The target was a pair of EF-hands from a eukaryotic protein, a helix-loop-helix motif commonly associated with calcium binding.

Target sequence: MKVTSALLNSLHLNKVYYLLTGRDLQMIRELFECLDIRQKRRIDDAQFMAFMKHSSDLNTKQIYSVFDMFDISNNGFLELDEFYLLICMLIAIKDKQEKEFLFRHSRTCFELLDEDGGETISRHEFMRFGFIFNFSKSTIKKIFNEYDISGDHELDYEEFKIFCLAAVDKEREKRGE

The starting binder was a 63-residue minibinder with this sequence: MESYREEAEEYVKKFLKRQGSDGDEELERILERFAEFLSKVGINEDDAEEELEFIYDIYIITQ

In silico complex, binder last:
Amino acid sequence: MKVTSALLNSLHLNKVYYLLTGRDLQMIRELFECLDIRQKRRIDDAQFMAFMKHSSDLNTKQIYSVFDMFDISNNGFLELDEFYLLICMLIAIKDKQEKEFLFRHSRTCFELLDEDGGETISRHEFMRFGFIFNFSKSTIKKIFNEYDISGDHELDYEEFKIFCLAAVDKEREKRGE
Amino acid sequence: MESYREEAEEYVKKFLKRQGSDGDEELERILERFAEFLSKVGINEDDAEEELEFIYDIYIITQ
Repeated sequence: MKVTSALLNSLHLNKVYYLLTGRDLQMIRELFECLDIRQKRRIDDAQFMAFMKHSSDLNTKQIYSVFDMFDISNNGFLELDEFYLLICMLIAIKDKQEKEFLFRHSRTCFELLDEDGGETISRHEFMRFGFIFNFSKSTIKKIFNEYDISGDHELDYEEFKIFCLAAVDKEREKRGE
Repeated sequence: MESYREEAEEYVKKFLKRQGSDGDEELERILERFAEFLSKVGINEDDAEEELEFIYDIYIITQ
């Protein structure tokens, strides 16, 4: 996924926390308020679609998949906290700080995918991260094969963390980094 | 600071006139706040217009 918004491309994560802080956090709040025209403290799928079409090269199906992922409450809306997390992820990706972000925030990312609170995520749920973090399907398949893990296995938090970092390393190897 | 706000107000009035939406006070206020924000960040005029068009489009879709 490629970030195409001039506003998002002008923002950079704090190098200690790998989050937007201070003035930059306030800027994201103001952006959210502009999208939230009806002042309901939430944005719907139509508003999100417009934002992601402006801000990324994702197609419609991919954008709905991201919306469903970040709709933690499963209520058809994104709230500020969910939007803020997404923005931080987009910035981490455009600045090539995926490994640092995932290392710092792996628990938060795990909880994002663990919608039912079962403390495990399926291979399918892990593959949904591939749209955001630029993990190719082939890279994910290689990692599962290298660890000799069946497609039915669900990842606990420690396995999720290892697999995320391995995916970033594998993608960097493909680019000769 | 007053200069950024005054410039944003002038720009947004011209922008809305080009779009045929002058007279919508709520839309004008939203765009003025966002234009001032973009100016403070230091985004150039061409990129700022693209960001304003994006907010305008969301407003129209949401109506």

The site on the target was mostly helical. It included the nonpolar side chains of Leu7, Met27, Leu31, Cys34, Leu35, Ile37, Ala50 and Phe51, along with the polar Ser5, Glu30, Glu33, Arg38, Gln47 and His54. The binder met it with its second and third helices. All structures were modeled, and the effects on binding were computed estimates, untested by experiment.

The first mutant, Tyr59His+Gln63Ser, was predicted to bind about as well as the starting design, which remained the current lead. Histidine rested against target Ile37 as tyrosine had, and neither residue at the binder's C-terminus made a lasting contact.

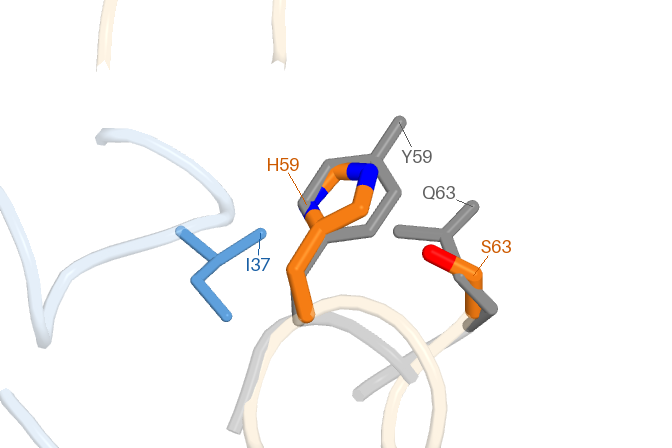
Tyr59His+Gln63Ser beside target Ile37, with old side chains in gray, new ones in orange and target residues in blue. Here and below, any dashes link polar atoms that lie close in one sampled model; the text follows the consensus of the predictions, so the two can differ.

Phe34Tyr, in the binder's second helix, also left predicted binding essentially unchanged and was set aside. The ring kept its contacts with target Leu31 and Cys34 but lost Leu7. The binder gained some packing elsewhere, while its Glu51 lost hydrogen bonds to target Ser5 and the backbone of Ala6 and Leu7. Gains and losses may have canceled.

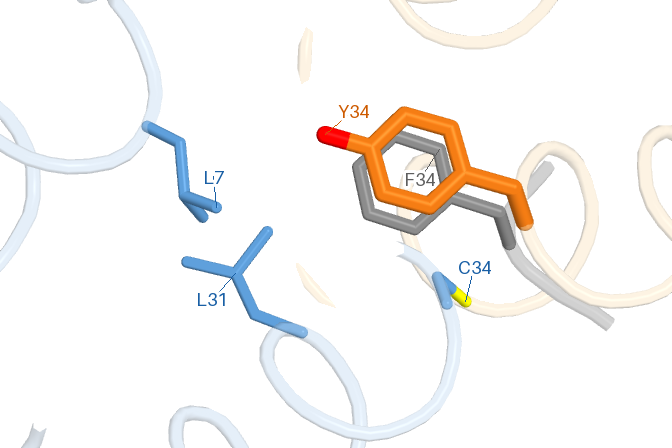
Phe34Tyr with target Leu7, Leu31 and Cys34.

Phe54Met, in the third helix, was predicted to strengthen binding and became the current lead. Phenylalanine had lain against target Leu35, Ala50, Phe51 and His54, and methionine kept all but Ala50. Binder Ile30, Phe37 and Val41 picked up contacts with target Ile37, Glu30 and Leu7, respectively, although binder Phe34 lost Leu7. A flexible hydrophobic chain may have fitted this largely nonpolar patch more easily than a rigid ring.

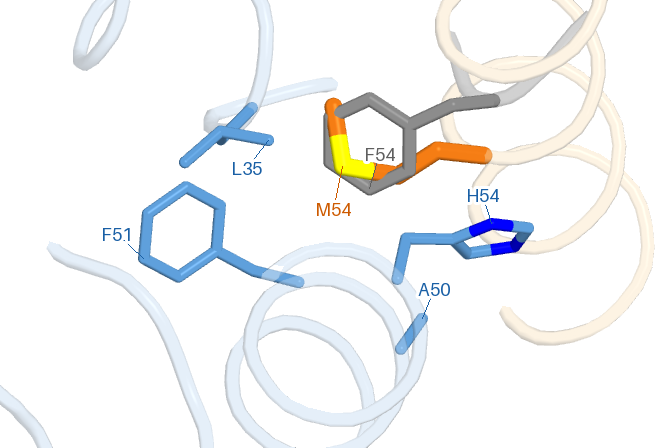
Phe54Met among target Leu35, Ala50, Phe51 and His54.

Arg33Lys made no appreciable difference in silico and was not retained. Lysine still touched target Cys34 but did not reproduce the arginine's salt bridge to Glu33. That solitary ion pair apparently contributed little in this background.

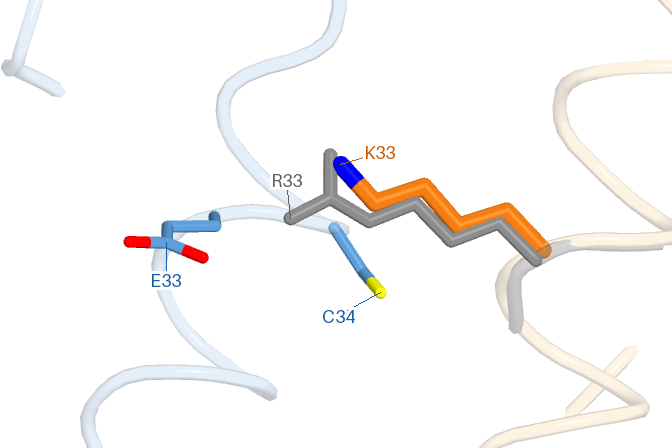
Arg33Lys beside target Glu33 and Cys34.

Phe34Tyr, now made alongside Met54, outperformed the current lead in silico and replaced it. Both rings lay against target Leu31 and Cys34, so this time there was no Leu7 contact to lose. Binder Lys40 formed a salt bridge with target Glu30 and binder Arg33 packed against Glu33, while binder Ile55 left Cys34. The added hydroxyl had no evident partner on the target, suggesting an indirect benefit that depended on the surrounding sequence.

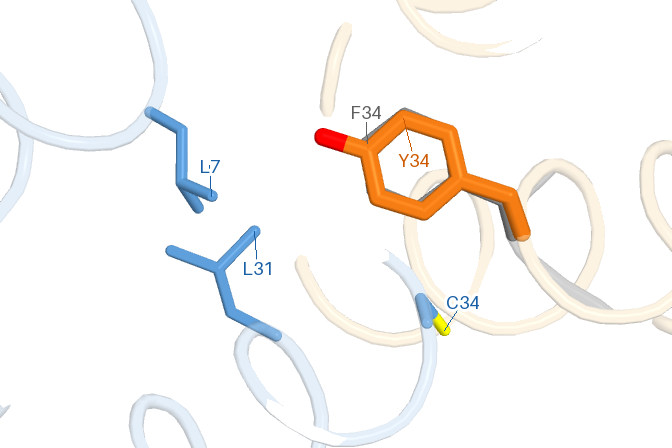
Phe34Tyr in the Met54 background, with target Leu7, Leu31 and Cys34.

Glu50Lys+Met54His was expected to be a much weaker binder and was discarded. No reliable model of the complex emerged. Binder Glu50 had only grazed target His54, whereas Met54 had been seated against Leu35, Phe51 and His54. A polar imidazole plausibly suited that patch poorly, but the accompanying charge reversal could also have contributed.

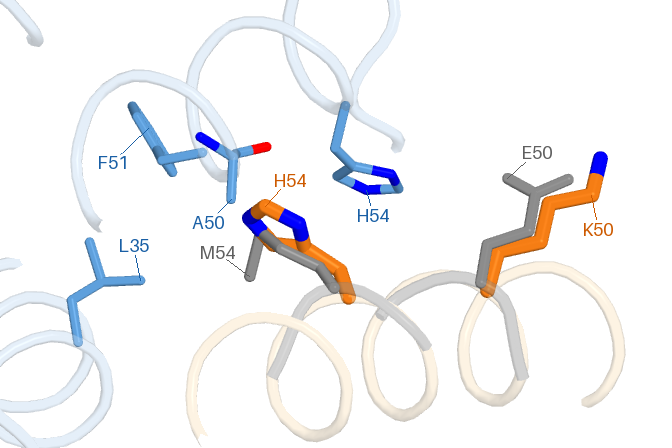
Glu50Lys+Met54His with target Leu35, Ala50, Phe51 and His54.

Met54Arg was predicted to weaken binding sharply, and methionine stayed. Again the binder could not be placed with confidence, and here a single change was responsible. Arginine probably paid a heavy price for shedding water from its charged group beside target Leu35 and Phe51.

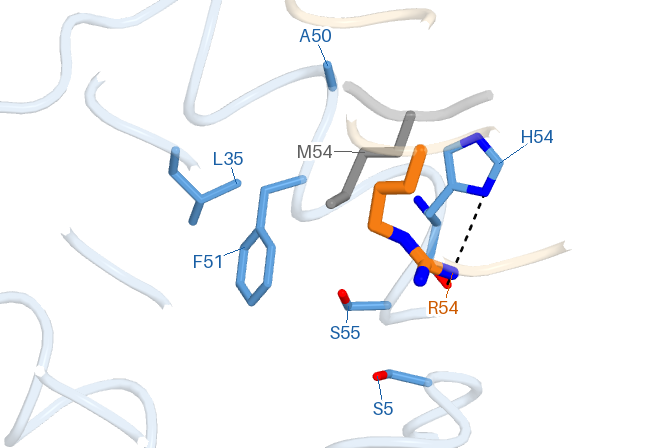
Met54Arg near target Leu35, Ala50, Phe51 and His54.

Ile58Val+Thr62Ser was predicted to bind far more tightly and became the current lead. Each change removed a methyl group from the third helix. Valine kept the isoleucine's contacts with target Ile37, Gln47 and Ala50 and added Leu35. Serine still touched Ile37, and gained a hydrogen bond to target Gln47 and a backbone hydrogen bond to Arg38.

Elsewhere, binder Arg33 took over the salt bridge to target Glu30 from Lys40, binder Glu51 bonded to the backbone of Leu7, and binder Ile55 returned to Cys34, although binder Phe37 lost Leu31. The smaller side chains may have let the helix settle more snugly, but their separate contributions were unresolved.

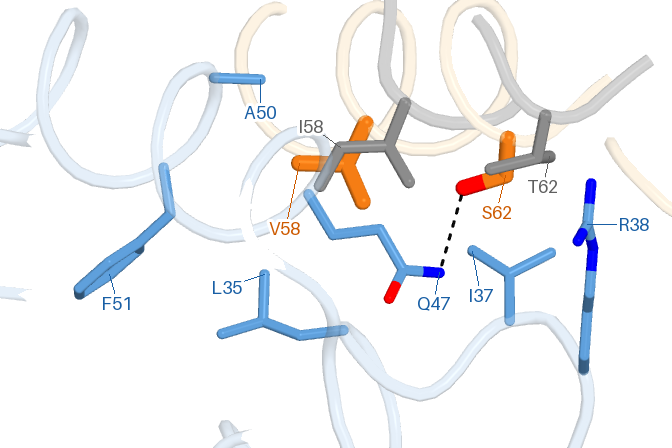
Ile58Val+Thr62Ser with target Leu35, Ile37, Arg38, Gln47 and Ala50.

Tyr59Ile+Gln63Trp underperformed badly in silico and was dropped. Isoleucine preserved the contact with target Ile37. The terminal tryptophan only brushed Ile37 and Arg38, much as glutamine had brushed Arg38, and binder Asp57 lost its packing against target His54. These small differences did not explain so large a decline.

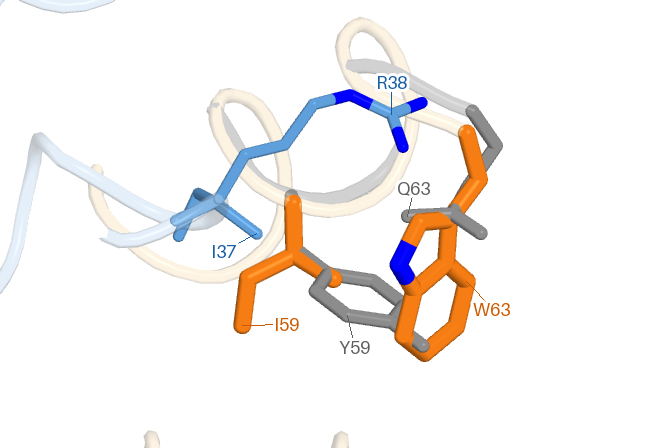
Tyr59Ile+Gln63Trp beside target Ile37 and Arg38.

Glu2Leu had no notable effect on predicted binding, so the current lead stood. Neither side chain at this position, near the binder's N-terminus, engaged the target consistently.

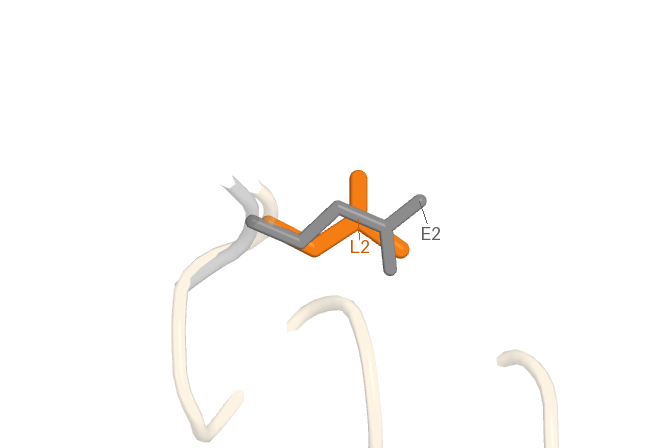
Glu2Leu, with no target residue close enough to be drawn.

Arg33Tyr+Glu51Asn was predicted to bind much more weakly and was rejected. Tyrosine retained the contact with target Cys34 but, being uncharged, gave up the salt bridges to Glu30 and Glu33. The shorter asparagine scarcely reached target Ser5 and Leu7, losing the glutamate's hydrogen bonds to them. Binder Asp57 and Val58 also lost packing against target His54 and Ala50, respectively. Polar anchors had gone from both helices, and either loss could have driven the result.

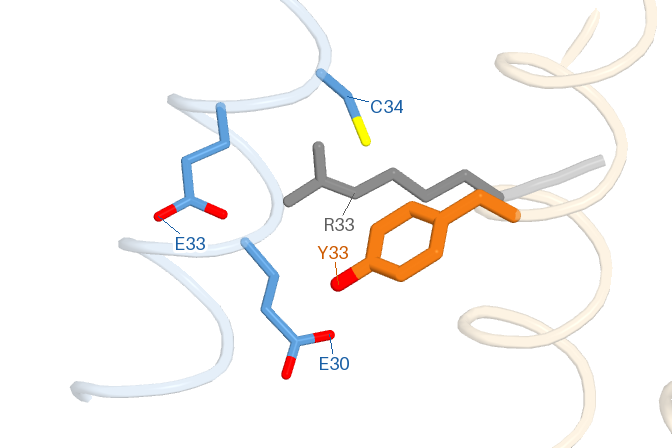
The Arg33Tyr change of this mutant, with target Glu30, Glu33 and Cys34.

With Glu50Ala, predicted binding stayed about level, and the change was not kept. Alanine, like glutamate, made only glancing contact with target His54, so the carboxylate appeared dispensable.

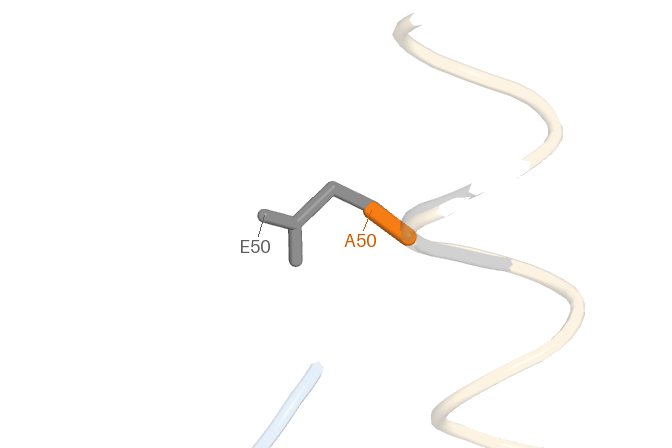
Glu50Ala, with no target residue near enough to appear.

Ile61Val performed on a par with the current lead in silico and did not displace it. Both side chains, late in the third helix, packed against target Ala46 and Gln47. The extra methyl group of isoleucine seemed neither needed nor obstructive.

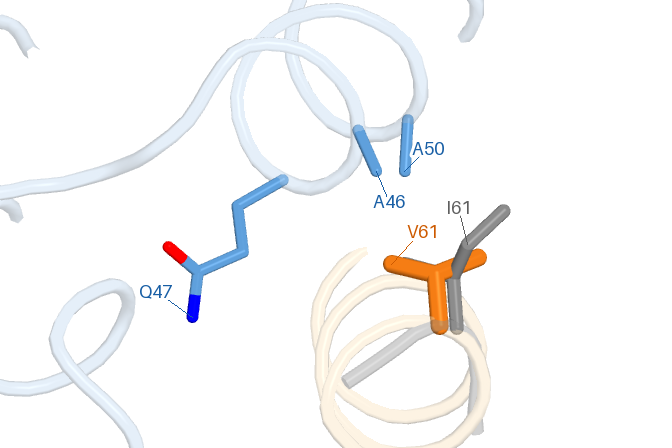
Ile61Val with target Ala46, Gln47 and Ala50.

Arg33Lys, repeated on the current lead, was predicted to weaken binding, and arginine was retained. By this stage arginine bridged both Glu30 and Glu33 of the target. Lysine kept Glu33 and the Cys34 contact but lost Glu30. A broad guanidinium group can span neighboring carboxylates more readily than an ammonium group, which may explain why a change tolerated earlier now carried a cost.

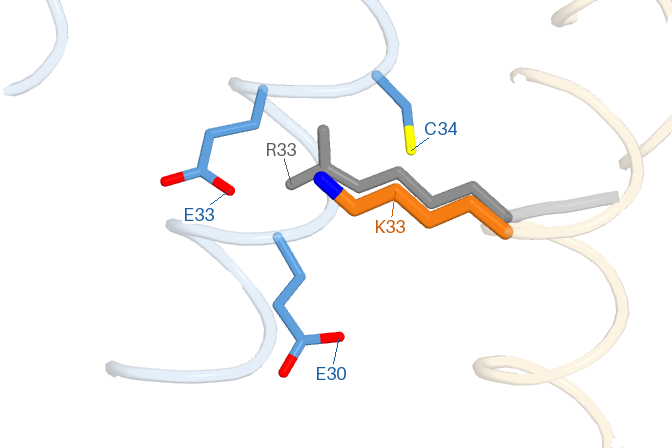
Arg33Lys with target Glu30, Glu33 and Cys34.

Ile43Arg+Asp47Gly was expected to be a far weaker binder and was not carried forward. Arginine, in the loop before the third helix, still touched target Ala6, but glycine lost the aspartate's contact with that residue. Binder Glu51 lost its hydrogen bonds to target Ser5 and the Leu7 backbone, and binder Asp57 its packing against His54. Glycine may have loosened the start of the helix, or the new charge may have disturbed the loop.

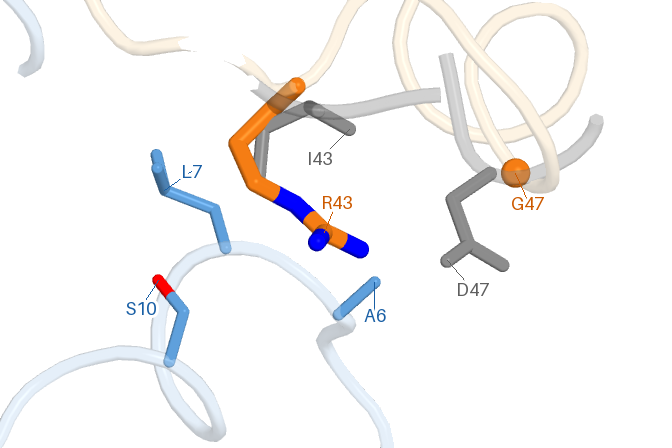
Ile43Arg+Asp47Gly near target Ala6, Leu7 and Ser10.

Ile30Val+Met54Glu fell far below the current lead in silico and was abandoned. It gave no dependable bound structure. Binder Ile30 had rested on target Ile37, and shortening it may have mattered. The likelier cause was a carboxylate in place of methionine against target Leu35 and Phe51, consistent with the other polar replacements there.

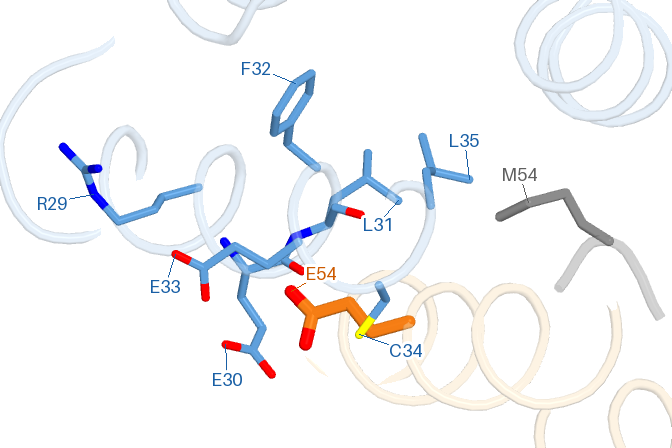
Met54Glu, overlaid on the earlier design's pose, with target Leu31, Cys34 and Leu35 among the residues drawn.

The best design overall was Phe34Tyr+Phe54Met+Ile58Val+Thr62Ser. It was predicted to bind far more tightly than the starting design, and its interface was modeled with confidence.

Final sequence: MESYREEAEEYVKKFLKRQGSDGDEELERILERYAEFLSKVGINEDDAEEELEMIYDVYIISQ

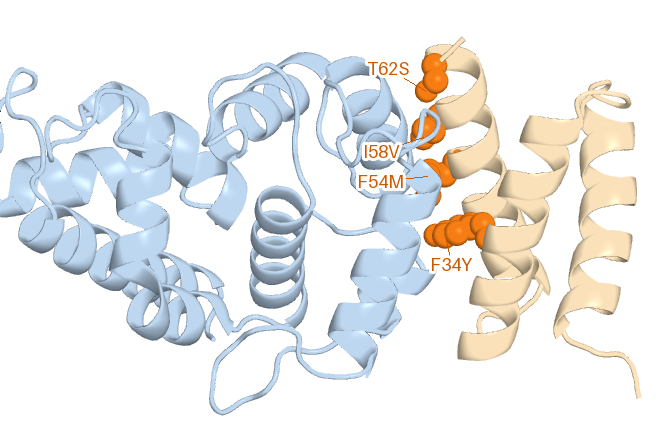
The whole final complex, with the target in pale blue, the binder in pale orange and side chains that differ from the start as orange spheres.

For this target, the predictions favored a hydrophobic center flanked by polar anchors. Binder position 54 called for a nonpolar side chain against target Leu35, Phe51 and His54, with methionine preferred to phenylalanine. Aromatic residues at binder positions 34 and 37 covered target Leu31 and Cys34, and Leu7 and Met27, respectively, with Tyr34 advantageous only once Met54 was present. The small binder residues Val58 and Ser62, favored as a pair, fitted around target Ile37 and Gln47. At the edges, the models favored binder Arg33 spanning target Glu30 and Glu33, and the best design kept binder Glu51 bonded to target Ser5 and the Leu7 backbone.

Binder positions 2, 50 and 61 tolerated the single changes made there. The predictions argued against charged or polar side chains at position 54 and against replacing Arg33 once it reached both glutamates. They also disfavored, though only as pairs, tyrosine at 33 with asparagine at 51, arginine at 43 with glycine at 47, and isoleucine at 59 with tryptophan at 63.